Designing an antibody Fv against profilin

Our starting design is an antibody Fv, with a heavy chain (HC) and a light chain (LC), set against profilin from the Dictyosteliales. The HC loops lie across the target's strands and reach a neighbouring helix, while the LC loops meet that helix and the target loops beside it. Every structure and binding outcome here is computed, and none is measured.

Target: MIERKDKFYKEFLENNLFYATIILNLNGASIAYNKSPQMGEADQIIKGFKNIKKWNTIQLMGEQYNIYIRENNRVYGQNEKHGCIVVKTKKAYIIGVYIKKLELLPRVSYMEKFCKTYEEEDIIKADEKEKFVF

Starting design: VH: QVQLVQSGAEVKKPGASVKVSCKASGYTSPLAVIHWVRQAPGQGLEWMGETFLYADVRTYNEKFKGKATMTRDTSTSTAYMELSSLRSEDTAVYYCTIPDLKRGGLRYWGQGTLVTVSS VL: DIVMTQTPLSLSVTPGQPASISCRSSQSLLVSDGDSYLEWYLQKPGQSPKLLIYKASNRASGVPDRFSGSGSGTDFTLKISRVEAEDVGVYYCFQVLQSPLTFGQGTKLEIK

Here is the predicted structure of the unmutated complex.
Amino acid sequence: MIERKDKFYKEFLENNLFYATIILNLNGASIAYNKSPQMGEADQIIKGFKNIKKWNTIQLMGEQYNIYIRENNRVYGQNEKHGCIVVKTKKAYIIGVYIKKLELLPRVSYMEKFCKTYEEEDIIKADEKEKFVF
Amino acid sequence: QVQLVQSGAEVKKPGASVKVSCKASGYTSPLAVIHWVRQAPGQGLEWMGETFLYADVRTYNEKFKGKATMTRDTSTSTAYMELSSLRSEDTAVYYCTIPDLKRGGLRYWGQGTLVTVSS
Amino acid sequence: DIVMTQTPLSLSVTPGQPASISCRSSQSLLVSDGDSYLEWYLQKPGQSPKLLIYKASNRASGVPDRFSGSGSGTDFTLKISRVEAEDVGVYYCFQVLQSPLTFGQGTKLEIK
């Protein structure tokens, strides 16, 4: 259980497709990350998906991104240095940030496969059941 | 039945400009990215840049910055490439192409547009 | 920029015989998802390029199984098990890992 869960997150956190990877539960708490989100960024993401059509910028790790595609619970943004992909799944927000010179479509392909696997696994349910063992 | 249909061949004098169009049909993804590839006579393929069809985002091969300007019209699903200050070295076939988002690779190609620059 | 180098640049093959084309990239195209972001294209005389192989080894839809791609990282090979007359044209490798995207120089295949 713990070893399988750790391995699954490790593969996402240690890939070379992304400079930064973050998983937030739907309440905005960090589940896993290789670079820490800043205070308020999770709330911004939650609020952004509630009104996605009017969501024009996203802050990740203190950097602003201009959102250029937003639909199907997916947000794609960029700035001068980086691109980002933010996916709202049924269980979590899955965030990837990559170096801008790198092509988007390989990152999209990876993210869609990861998100599909994430929704089909019991990783989040097991974590929620293991809370507060006092 | 994805199709890319390009505008017809052009003959231009040095110093003029040309605008090549590429109309996409049957392609419904918001992630549609049109790539432009050129081929000078007897030469290989050269990637010029890419533009999103439904977003105002593009990337140029640095070699073509200042020569090429990529634009689009979302209402007609049409990408454009304008070449300015034409020289004889700009004589080439210009292709548009669009990737298969699910599998990968530049699956769909326009028929090519020959641009001839002659005095 | 990632430089793509093809060898040979020209190939003359008797129909029914095999053919092999190499492509080397100046940087690794291998990503931690296990895929190498290398594609192969055929441009037949007078036609637009046509996708043959994506992610180094996957045949595109409609491509005959006599075409196969192999390799990983920096060294890639396209093989045609039995060359047919319709295979005449120029073969290009292409990297899609990072901008600017780059083609190899091309390998012209002719029938003896």

Residues are numbered sequentially along each chain, without an antibody numbering scheme. Each round is compared with the current lead, initially the starting design.

Round 1. LC Tyr37, in CDR-L1, rests against target Pro106 in the helix. What happens to binding if we go with LC Tyr37Trp?

Prediction: It improves, and the mutation is carried forward. Trp37 spans target Leu105, Pro106 and Ser109, and LC Asp33 gains a salt bridge to target Lys113. The broader ring probably covers the helix better, although some HC contacts with target Leu105 and Val108 fade.

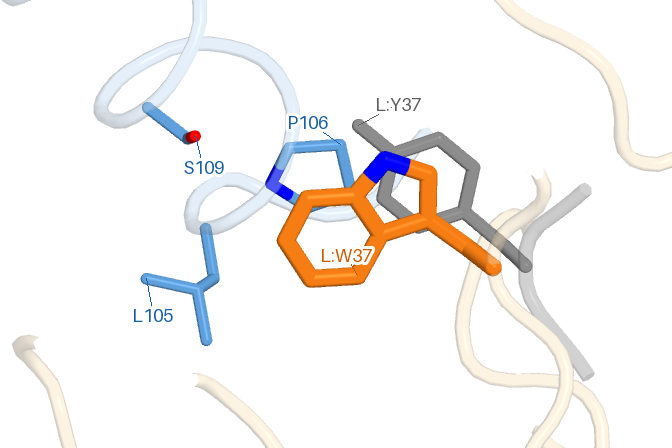
LC Tyr37Trp beside target Leu105, Pro106 and Ser109, with the old side chain gray, the new one orange and target residues blue. In every panel, a dashed line is a polar contact in that particular model; a bond that most other predictions lack is treated as absent in the text.

Round 2. HC Leu31, in CDR-H1, touches target Ile69 and Tyr76 on the strands. Is HC Leu31Tyr expected to increase affinity?

Prediction: No, a decrease is expected. Tyrosine meets the same partners, and LC Lys55 gains a hydrogen bond to target Ser109. These contacts do not explain the loss; perhaps the rigid ring fits less comfortably than leucine.

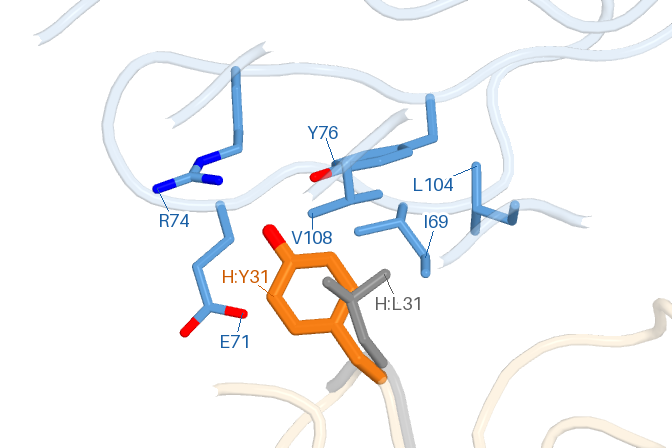
HC Leu31Tyr with target Ile69, Glu71, Tyr76 and their neighbours.

Round 3. LC Trp37 covers target Leu105, Pro106 and Ser109. Does LC Trp37Phe make the binder stickier?

Prediction: No, less sticky. Phenylalanine reaches only Pro106, as the original tyrosine did, and the LC Lys55 bond to target Ser109, seen again here, does not compensate. Tryptophan's extra reach seems to matter more than simply being aromatic.

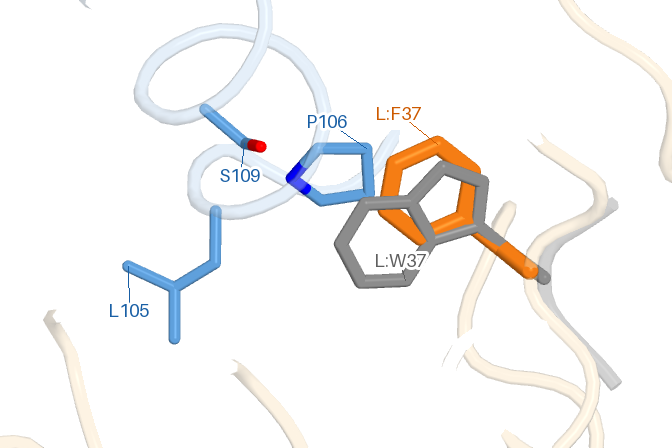
LC Trp37Phe with target Leu105, Pro106 and Ser109.

Round 4. HC Ala55, in CDR-H2, sits against target Tyr68 and Ile69. How does HC Ala55Tyr change binding?

Prediction: It erodes binding severely. Tyr55 keeps Ile69 and hydrogen-bonds to target Glu71 but leaves Tyr68. HC Leu31 also loses target Tyr76, and HC Val57 loses target Gln78. The bulky ring likely pushes these loops away from the strands.

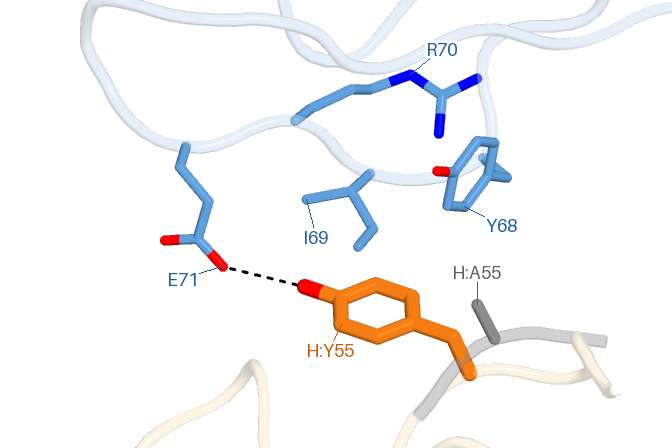
HC Ala55Tyr with target Tyr68, Ile69, Arg70 and Glu71.

Round 5. LC Gln98, in CDR-L3, lies along target loop residues Lys101 and Leu102. Does LC Gln98Leu give better affinity than the current lead has?

Prediction: No, about equal affinity, so glutamine stays. Leucine touches the same residues, which suggests that the amide adds little here.

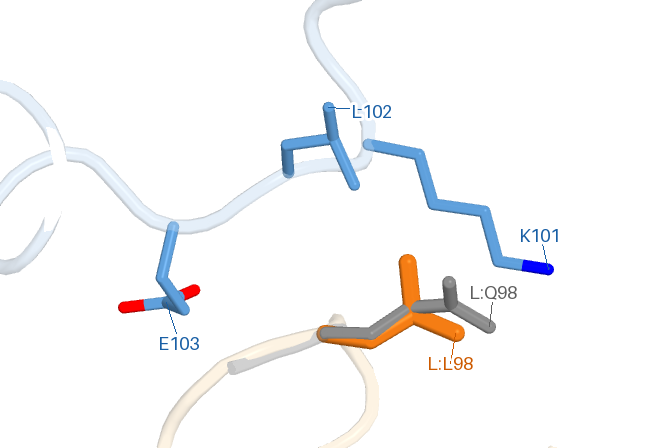
LC Gln98Leu with target Lys101, Leu102 and Glu103.

Round 6. LC Ser32, in CDR-L1, touches target Asn15 and hydrogen-bonds to target Asn16 through both its backbone and its hydroxyl. What happens to binding with LC Ser32Arg?

Prediction: Binding gets weaker. Arginine keeps the Asn15 contact and its own backbone bond to Asn16, and adds a salt bridge and a hydrogen bond to target Glu14. The hydroxyl's bonds are gone, however, and an exposed salt bridge is probably a poor substitute.

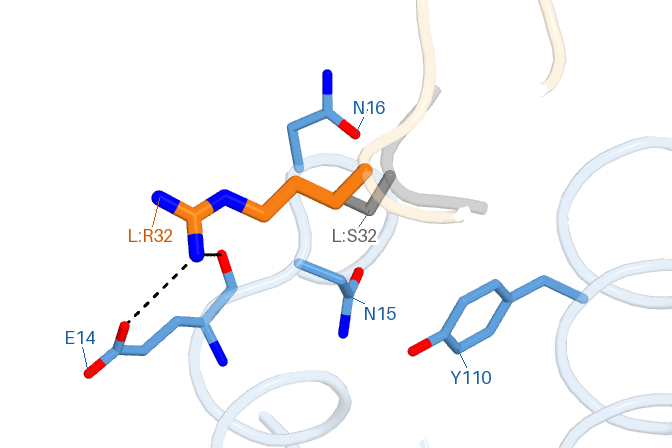
LC Ser32Arg with target Glu14, Asn15, Asn16 and Tyr110.

Round 7. HC Glu50, in CDR-H2, lies close to target Glu103, another negative charge. Is HC Glu50Ile expected to increase affinity?

Prediction: No, affinity is expected to fall. The like-charge pairing disappears, but isoleucine makes no consistent contact with the target. The contacts leave this unexplained; glutamate may help support the binder's own loops.

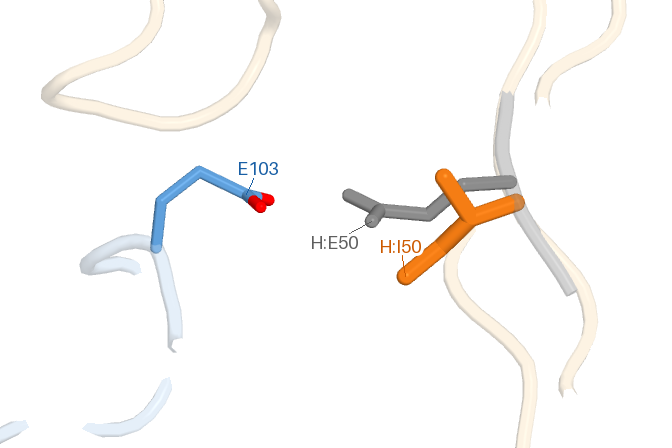
HC Glu50Ile near target Glu103.

Round 8. LC Val31 leans on target Leu17, while LC Ser32 holds target Asn15 and Asn16. Does LC Val31Phe + Ser32Asn make the binder stickier?

Prediction: No, far less sticky. Phe31 reaches target Leu17, Pro106 and Arg107, and Asn32 touches target Asn15 and Leu17. Yet the bonds to Asn16 from LC positions 30 and 32 vanish, and LC Leu97 loses target Pro106. CDR-L1 probably shifts out of place, though we cannot assign that to either mutation alone.

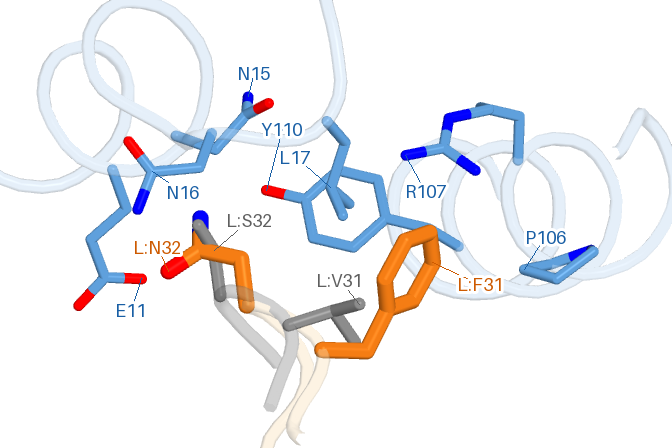
LC Val31Phe + Ser32Asn with target Asn15, Asn16, Leu17, Pro106 and Arg107.

Round 9. HC Pro99 and Leu101, in CDR-H3, only graze target Leu105 in the current lead. How does HC Pro99Arg + Leu101Ile change binding?

Prediction: It boosts binding, and both mutations are carried forward. Arg99 lies against target Leu105, while Ile101 meets target Tyr76 and Leu104. HC Lys102 now touches target Val108 and forms a salt bridge with target Glu71, despite approaching target Arg74. HC Pro30 loses Glu71 and HC Leu31 loses Tyr76. CDR-H3 seems to settle better between strands and helix, with the credit belonging to the pair.

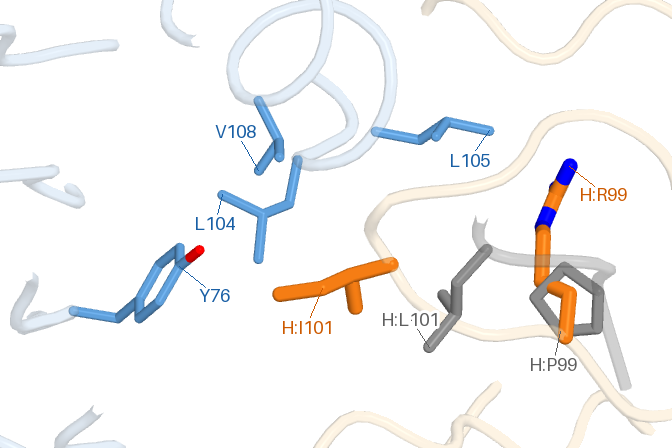
HC Pro99Arg + Leu101Ile with target Tyr76, Leu104, Leu105 and Val108, the old binder laid onto the new pose.

Round 10. LC Ser32 still touches target Asn15 and bonds to target Asn16. Does LC Ser32Tyr give better affinity than the current lead has?

Prediction: No, poorer affinity. Tyrosine keeps the Asn15 contact but makes no bond to Asn16. Like arginine and asparagine, it apparently cannot reproduce the close fit of serine's short hydroxyl.

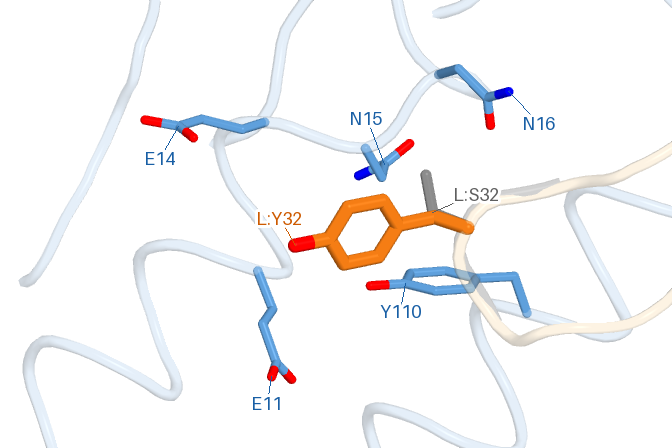
LC Ser32Tyr with target Glu14, Asn15, Asn16 and nearby residues.

Round 11. LC Ser99, in CDR-L3, shares a backbone hydrogen bond with target Lys101. What happens to binding if we choose LC Ser99Asn?

Prediction: Nothing really; it is roughly unchanged, and serine stays. Asparagine only brushes target Lys101 and Glu103, so that bond may contribute little.

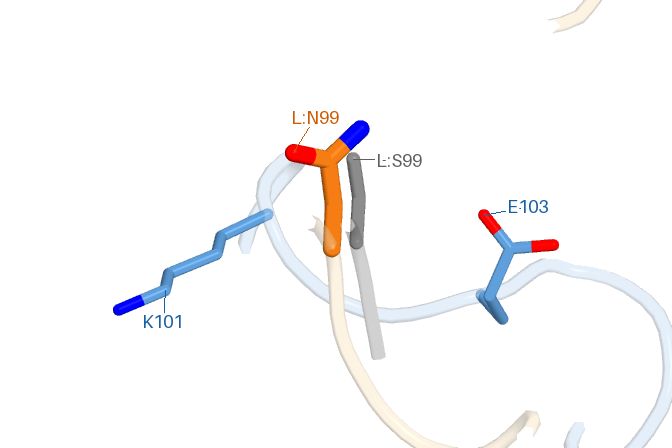
LC Ser99Asn with target Lys101 and Glu103.

Round 12. HC Glu50 remains near target Glu103, and LC Val31 against target Leu17. Is HC Glu50Thr + LC Val31Tyr expected to increase affinity?

Prediction: No, a large decrease is expected. Thr50 finds no lasting partner, while Tyr31 touches target Leu17 and Tyr110. LC Leu30 and Ser32 lose their backbone bonds to target Asn16, and HC Lys102 loses its salt bridge to target Glu71. As in round 8, a ring at LC position 31 may dislodge CDR-L1, but removing Glu50 could also contribute.

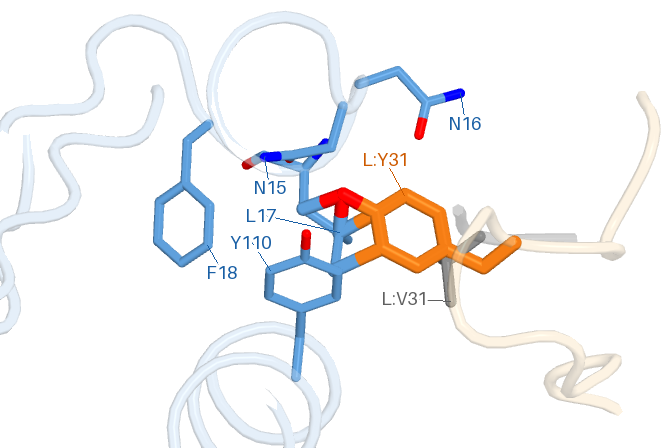
LC Val31Tyr with target Asn15, Asn16, Leu17, Phe18 and Tyr110.

Round 13. LC Leu97, in CDR-L3, touches target Pro106, and its backbone bonds to target Glu103 and Arg107. Does LC Leu97Glu make the binder stickier?

Prediction: Yes, stickier, and it joins the current lead. Glutamate keeps the backbone bond to Glu103 and trades the other contacts for a salt bridge with Arg107. Pairing with that positive charge likely outweighs the lost hydrophobic contact.

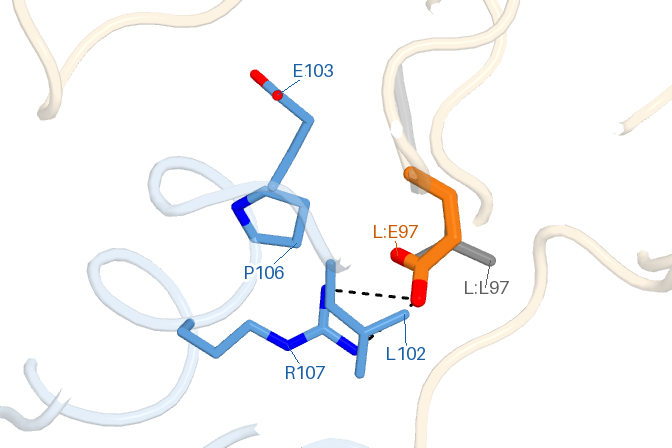
LC Leu97Glu with target Leu102, Glu103, Pro106 and Arg107.

Round 14. HC Arg103, in CDR-H3, makes only glancing contact with target Leu105. What does HC Arg103Phe do to binding?

Prediction: It leaves binding about as it is, so arginine stays. Phenylalanine hardly reaches Leu105 either, suggesting that this position sits at the interface's fringe.

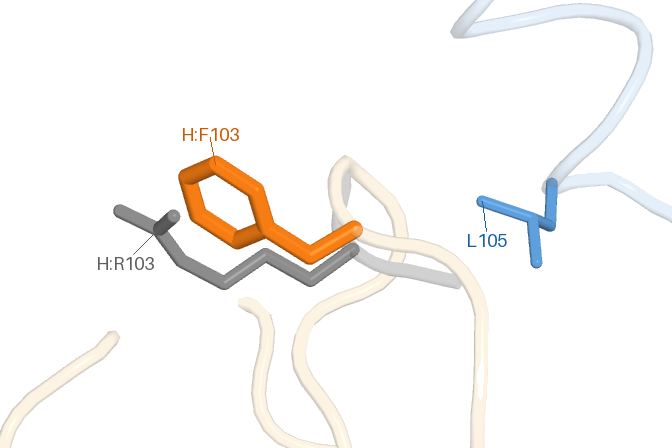
HC Arg103Phe near target Leu105.

The best design overall comes from round 13 and carries HC Pro99Arg + Leu101Ile and LC Tyr37Trp + Leu97Glu. It is predicted to bind far better than the start, with a confidently modelled interface.

Final design: VH: QVQLVQSGAEVKKPGASVKVSCKASGYTSPLAVIHWVRQAPGQGLEWMGETFLYADVRTYNEKFKGKATMTRDTSTSTAYMELSSLRSEDTAVYYCTIRDIKRGGLRYWGQGTLVTVSS VL: DIVMTQTPLSLSVTPGQPASISCRSSQSLLVSDGDSWLEWYLQKPGQSPKLLIYKASNRASGVPDRFSGSGSGTDFTLKISRVEAEDVGVYYCFQVEQSPLTFGQGTKLEIK

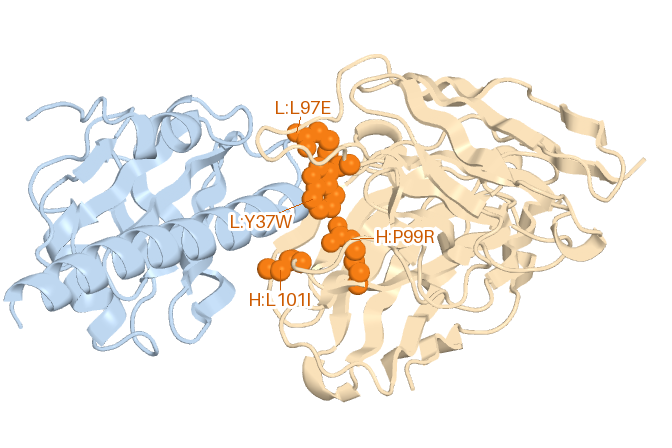
The whole final complex, with the target pale blue, the binder pale orange and side chains that differ from the start as orange spheres.

So what does this target want? The predictions favor broad coverage of its hydrophobic patch: tryptophan at LC 37 over target Leu105 and Pro106, and HC Arg99 together with Ile101 against target Leu105, Leu104 and Tyr76. Around that patch they favor complementary charge, especially glutamate at LC 97 for target Arg107. In the final model, LC Asp33 and Asp35 also pair with target Lys113, and HC Lys102 with target Glu71 and Glu112.

Elsewhere the predictions favor compact side chains: LC Val31 and Ser32 at the target's Asn16 loop, and HC Leu31 and Ala55 on its strands. Avoid aromatic rings at these positions, even when they offer new contacts, and keep HC Glu50 despite its like-charged neighbour. LC 98, LC 99 and HC 103 tolerate the substitutions tried, with no predicted gain.